Side-chain substitutions in a minibinder against a methyltransferase DNA-binding domain protein

The starting design was a helical minibinder of 90 residues that lay with its second and third helices against its target, a methylated-DNA-[protein]-cysteine S-methyltransferase DNA binding domain-containing protein from Chloroflexota. All structures and binding outcomes described here were computed, and none was measured.

Target sequence: MSDSNRRRADHRHEQSAGSGKPPPLERRPLYERIYAVVRLIPRGQVATYGQIAEIVGGCTARMVGYAMAAAPDDVPWQRVVNAQGKVSPRANHWGAELQRQRLIEEGIEFDAEHRMDLARVRWSGPSREWLLEHGYPLEAGDLPPDHPPGWF

Starting binder sequence: DDSEEEFARRIIRLIKRYLKRSKHAGDDDEEHEDAFIREMLEAAEEFLERNGIDNEEEFEDVFNFVFSEIRFFRAMMRARRRRRRRRRRR

Helix 3 supplied most of the interface. Its early residues, including E60, met target Y49, N82 and A83; its middle crossed target A69 and W77; and its E69 and F72 lay beside target W94 and G95. From helix 2, I37 and L41 rested against target L25 and Y66, while E45 formed a salt bridge with target R62. This design served as the first running best.

Round 1 combined I37F and E60L. I37 had touched target L25, and E60 had lain against target Y49 and N82 while hydrogen bonding to the backbone of A83. Computed binding went down, and the pair was dropped. The variant could not be placed reliably on the target. Leucine's inability to make the glutamate's hydrogen bond was one plausible cause, and the extra bulk at position 37 was another.

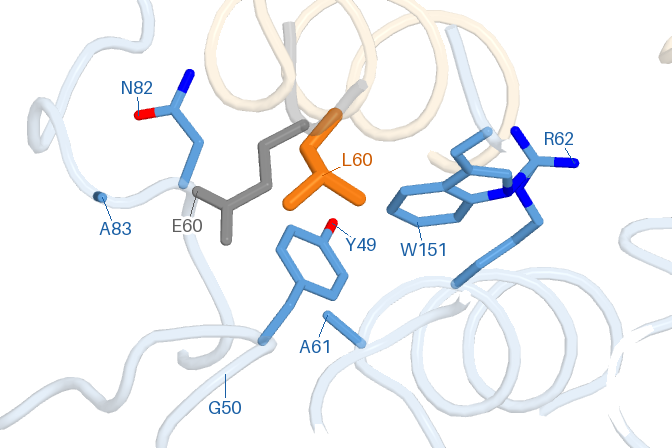
E60L near target Y49, N82 and A83, with the old side chain in gray, the new one in orange and target residues in blue. In every panel, a dashed line is a polar contact in that particular model; the text counts only contacts that most of the models share.

Round 2 introduced E57D, F59Y and D61L. E57 and D61 had hydrogen bonded to target Q84 and N82, respectively, and F59 had leaned on target R62. The calculation disfavored the set. No dependable structure emerged to explain why, although leucine could not have preserved the bond to target N82.

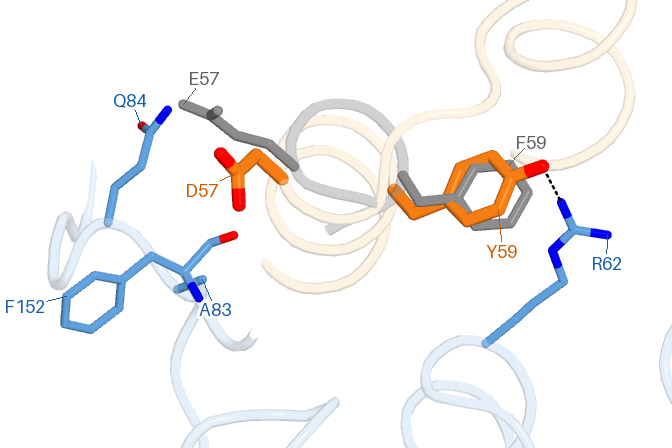
F59Y and E57D beside target R62, A83 and Q84.

Round 3 paired L48M with F65L. L48 had made no consistent contact with the target, whereas F65 had touched target H93. The modelled interaction got stronger, and both substitutions entered the running best. L65 now met target R90, M48 still had no regular partner on the target, and binder E60 gained a hydrogen bond to the backbone of target G50. The smaller side chain at position 65 may have let helix 3 settle better, but an internal effect of M48 was also possible.

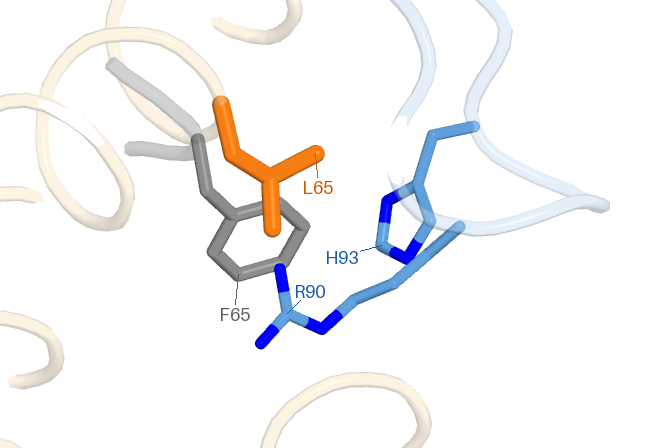
F65L with target R90 and H93.

In round 4 the substitutions were F59Q and E60Q. F59 had rested on target R62, and E60 had bonded to the backbone of target G50 and A83. The variant ranked far worse and gave no trustworthy complex. Backbone NH groups are good partners for a carboxylate, so a neutral amide was probably a poorer fit at position 60, and the loss of a nonpolar side chain at 59 may have added to the cost.

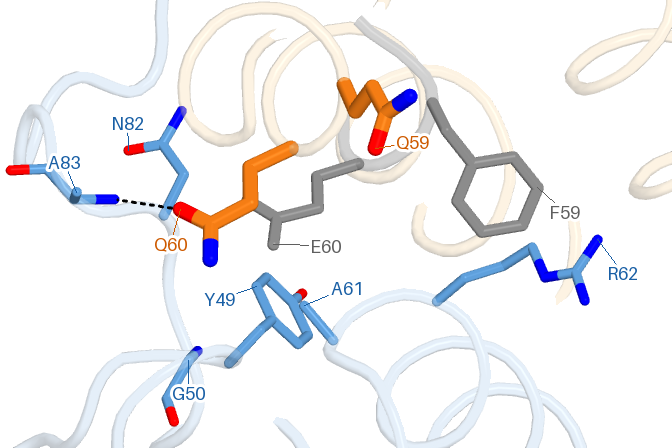
E60Q and F59Q among target Y49, G50, R62 and A83.

Round 5 tested I12M alone, at a helix 1 position that had no persistent target contact. Computed binding was essentially unchanged, so isoleucine stayed. The methionine reached target N92 and W94, but these added contacts apparently brought little net benefit.

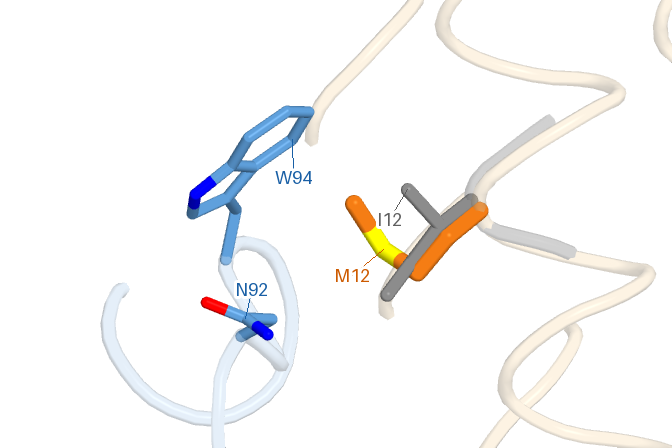
I12M near target N92 and W94, with the old binder superimposed on the new pose.

Round 6 shortened two helix 2 side chains through L41V and E45D. Both original residues had touched target P22 and Y66, and E45 had also paired with target R62. The modelled interaction got weaker. V41 still met target Y66, and D45 kept both the salt bridge and the hydrogen bond to that tyrosine, but neither reached target P22. Looser packing along helix 2 was a likely explanation.

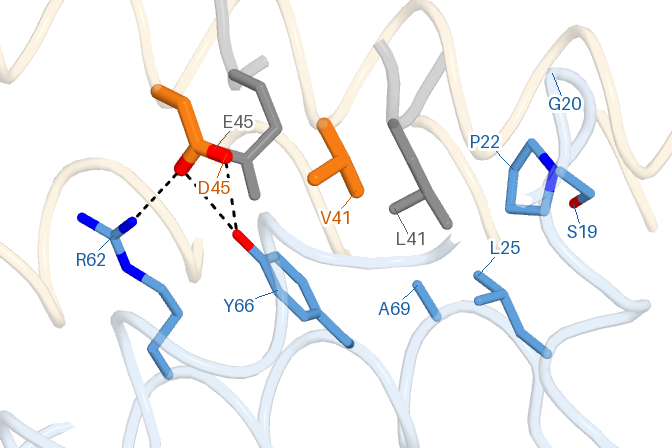
E45D and L41V facing target P22, R62 and Y66.

Round 7 made E60H and E69D. E60 had bonded to the target backbone at G50 and A83, and E69 had done so at W94, G95 and A96. This design ranked worse. H60 remained against target Y49 and N82 without the backbone bonds, and D69 only grazed target N92, H93 and W94. The first turn of a helix exposes NH groups that suit a carboxylate, and both glutamates appeared to exploit such sites; histidine lacked the charge, and aspartate probably lacked the reach.

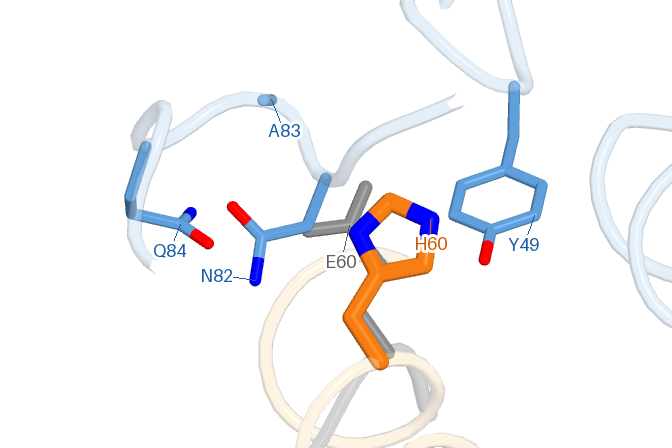
E60H beside target Y49, N82 and A83, with the old binder overlaid on the new pose.

Round 8 brought L41Y together with E69Q. L41 had contacted target P22 and Y66, while E69 had bonded to the target backbone from W94 to A96. Computed binding fell sharply, and the binder's position became uncertain. Crowding by the tyrosine ring, loss of the charge at position 69, or both could have been responsible.

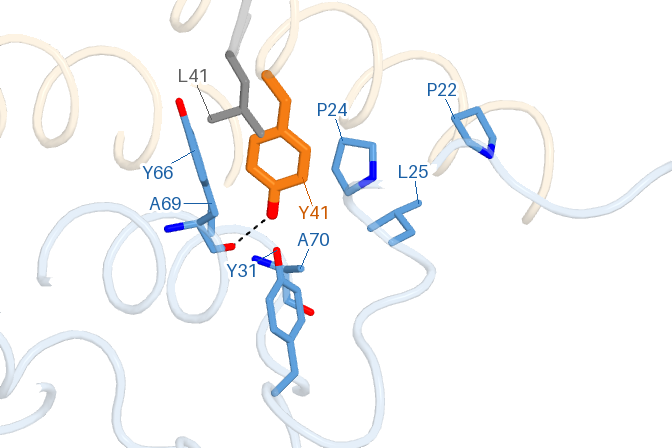
L41Y among target P22, L25, Y66 and A69.

Round 9 reversed two charges with D61R and R74D. D61 had hydrogen bonded to target N82, and R74 to the backbone of target A69 and A71. The pair was strongly disfavored by the calculation, leaving the round 3 design as the running best. No reliable arrangement was found, but an aspartate at position 74 could not have donated hydrogen bonds to backbone carbonyls and might have been repelled by target D73.

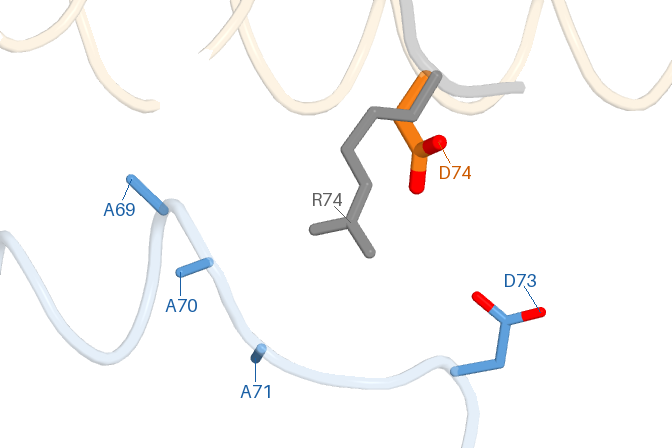
R74D near target A69, A71 and D73.

Round 10 combined N64H and Q at position 71, written R71Q. N64 had hydrogen bonded to target Y49; R71 had touched target W77, bonded to the backbone of A71 and formed a salt bridge with D73. Computed binding went up, and both substitutions were carried forward. H64 kept the bond to target Y49, added one to Q99 and met V81. Q71 stayed against target W77 and bonded to the backbone of M68. The histidine ring plausibly filled its polar site more fully, although its effect could not be separated from that of Q71.

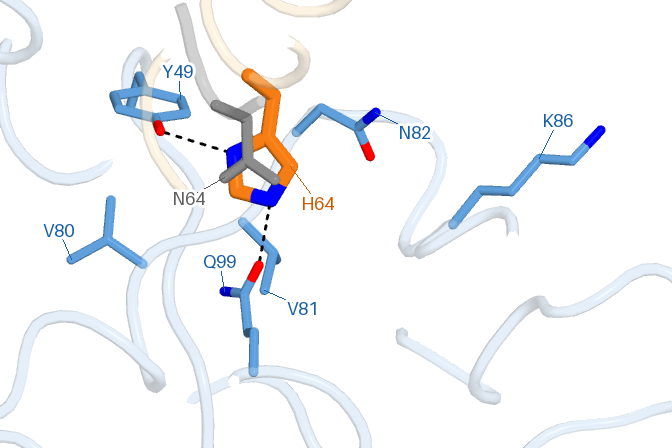
N64H surrounded by target Y49, V81, N82 and Q99.

Round 11 tried E45R and F59L. E45 had engaged target R62 and Y66, and F59 had lain against target A61 and R62. The result ranked worse than the running best. R45 lost the salt bridge and hydrogen bond and lay instead by target K21 and P22, while L59 only brushed target R62. Repulsion between the arginines and poorer packing at position 59 may both have contributed.

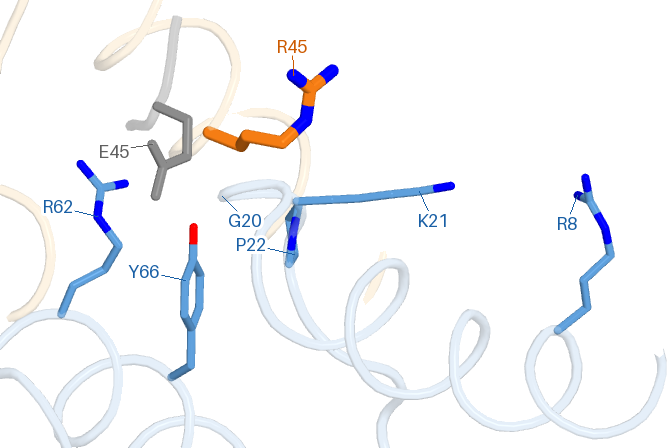
E45R with target K21, P22, R62 and Y66.

Round 12 made the single substitution S68V. The serine had touched target G95 and hydrogen bonded to the backbone of A96. The calculation favored valine, which joined the running best. V68 fitted among target W77, G95, A96 and Q99, suggesting that filling this small hollow with nonpolar atoms was worth more than the hydroxyl's hydrogen bond.

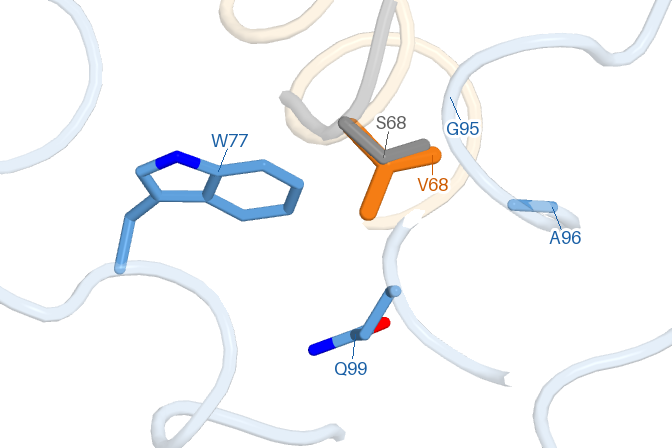
S68V among target W77, G95, A96 and Q99.

Round 13 returned to that position with V68F, replacing the valine that touched target W77, G95, A96 and Q99. The modelled interaction got much weaker, and valine was retained. F68 still met target W77, G95 and Q99, but the binder shifted and its E60 lost the bond to target G50. The ring was probably too large for the hollow and displaced contacts well beyond it.

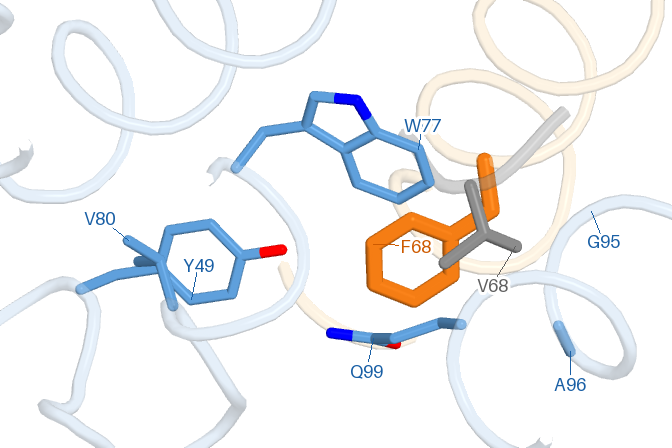
V68F beside target W77, G95, A96 and Q99.

Round 14 introduced R38K, E42S and F63Q. R38 had made glancing contact with target P22 and L25, E42 had touched target P22, and F63 had rested on target Y49 and G65. Computed binding went down steeply. K38 met target L25, S42 had no lasting contact, and Q63 lay against target R62 and G65, bonding to the backbone of R62. Losing a nonpolar ring within the interface was a likely cost, though the helix 2 substitutions may have shared the blame.

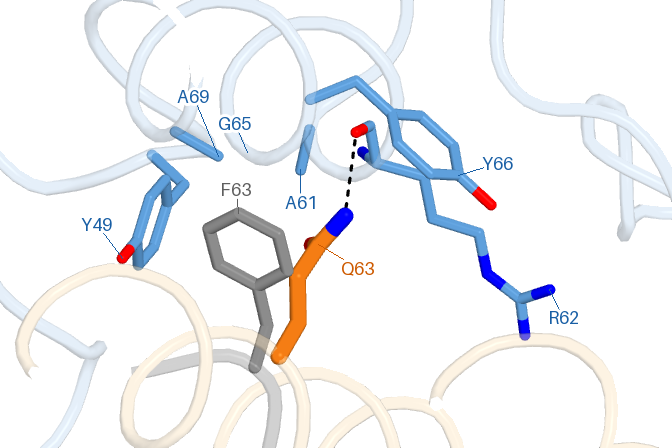
F63Q near target Y49, R62, G65 and Y66.

Round 15 paired F72E with R74I. F72 had covered target W94, G95 and L98, and R74 had bonded to the backbone of target A69 and A71. The design ranked far worse, with no well-defined complex to inspect. On chemical grounds, it probably put a charge against a nonpolar patch while removing a hydrogen bond donor from a polar one.

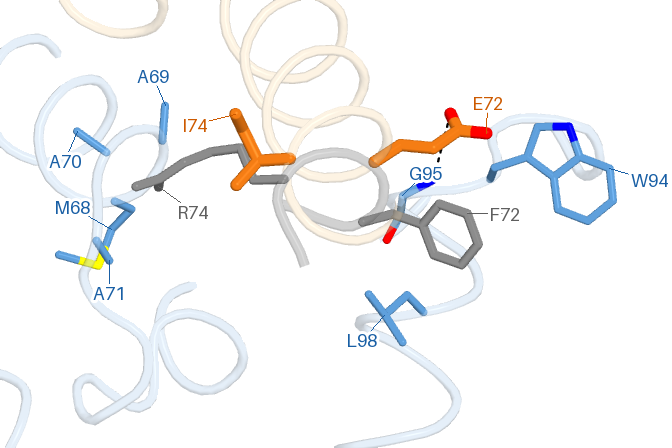
F72E and R74I with target A69, A71, W94 and L98.

Round 16 tested E31H and E45Q. E31 had no regular target partner, while E45 had its salt bridge to target R62 and hydrogen bond to Y66. The modelled interaction stayed about as strong, and neither substitution was kept. H31 likewise made no consistent contact, and Q45 preserved the bond to target Y66 without the salt bridge. The negative charge at position 45 therefore seemed dispensable.

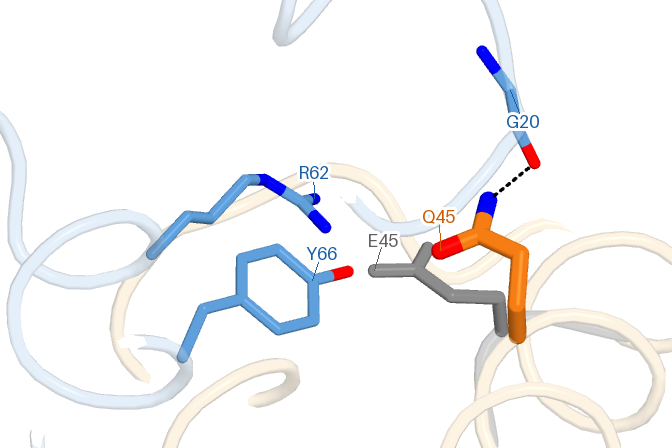
E45Q beside target R62 and Y66.

Round 17 made F59A and E60D. F59 had leaned on target R62, and E60 had touched target Y49 and N82 while bonding to the backbone of G50 and A83. The pair was disfavored by the calculation. A59 fell out of contact, and D60 kept only its contact with target N82. Since aspartate retained the charge, the backbone bonds appeared to require glutamate's length as well.

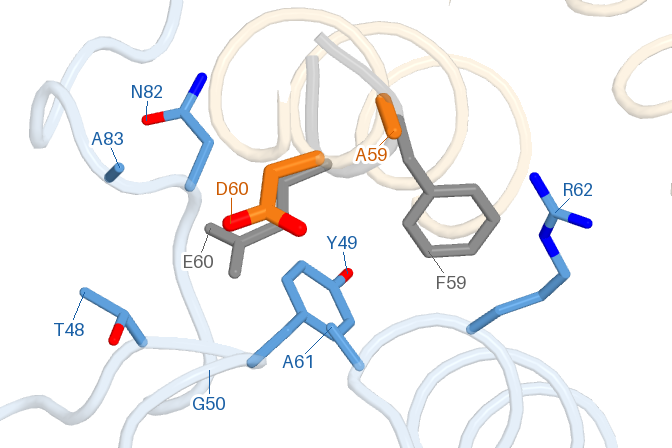
E60D and F59A among target G50, R62, N82 and A83.

Round 18 combined F59I, F67V and R74K. F59 had touched target R62, F67 had lain against target M68, A69 and W77, and R74 had bonded to the backbone of target A69 and A71. Computed binding went up, making this the running best. I59 kept contact with target R62, V67 met target G65, M68 and A69, and K74 retained the bond to target A71. Smaller branched side chains may have seated helix 3 more closely, but the contacts did not clearly explain the gain or single out one substitution.

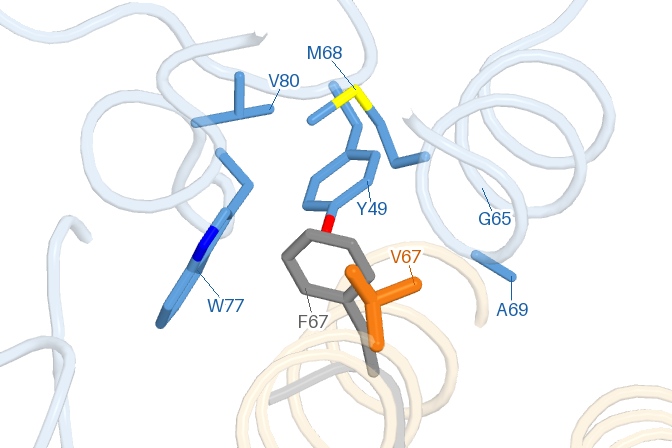
F67V near target G65, M68, A69 and W77.

The best design overall was that of round 18, carrying L48M, F59I, N64H, F65L, F67V, S68V, R71Q and R74K. It ranked far better than the starting design, and its interface was predicted with confidence.

Final binder sequence: DDSEEEFARRIIRLIKRYLKRSKHAGDDDEEHEDAFIREMLEAAEEFMERNGIDNEEEIEDVFHLVVVEIQFFKAMMRARRRRRRRRRRR

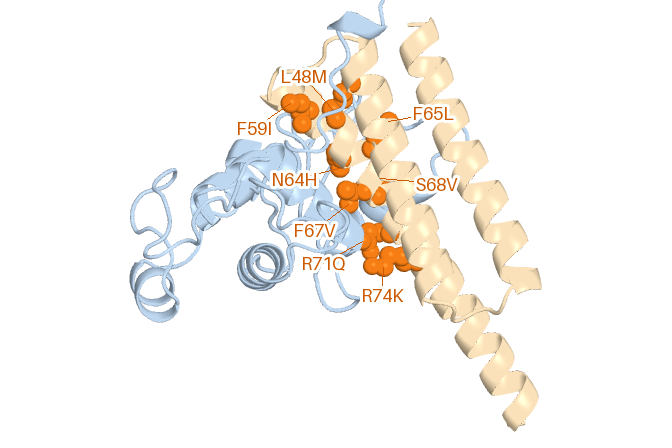
The whole final complex, with the target in pale blue, the binder in pale orange and side chains that differ from the start as orange spheres.

Taken together, the predictions favored a binder whose helix 3 held glutamates at positions 60 and 69, the first reaching the target backbone at G50 and A83 and the second at W94 to A96. Between them, the clearest preference was for valine at 68, which in single substitutions outranked both serine and phenylalanine. The other preferences, like those for the glutamates, were inferred from combined substitutions. They included histidine at 64 beside target Y49 and Q99, glutamine at 71 beside target W77, aliphatic side chains at 59, 65 and 67, and a positively charged hydrogen bond donor at 74. The favored designs also kept D61 for target N82, F63 against target G65, and F72 against target W94.

On helix 2, the predictions favored leucine at 41 and accepted glutamate or glutamine at 45, both positions facing target Y66. They disfavored designs that shortened or neutralized the glutamates at 60 and 69, put a large ring at 41 or 68, made 63 or 72 polar, or reversed the charge at 45, 61 or 74.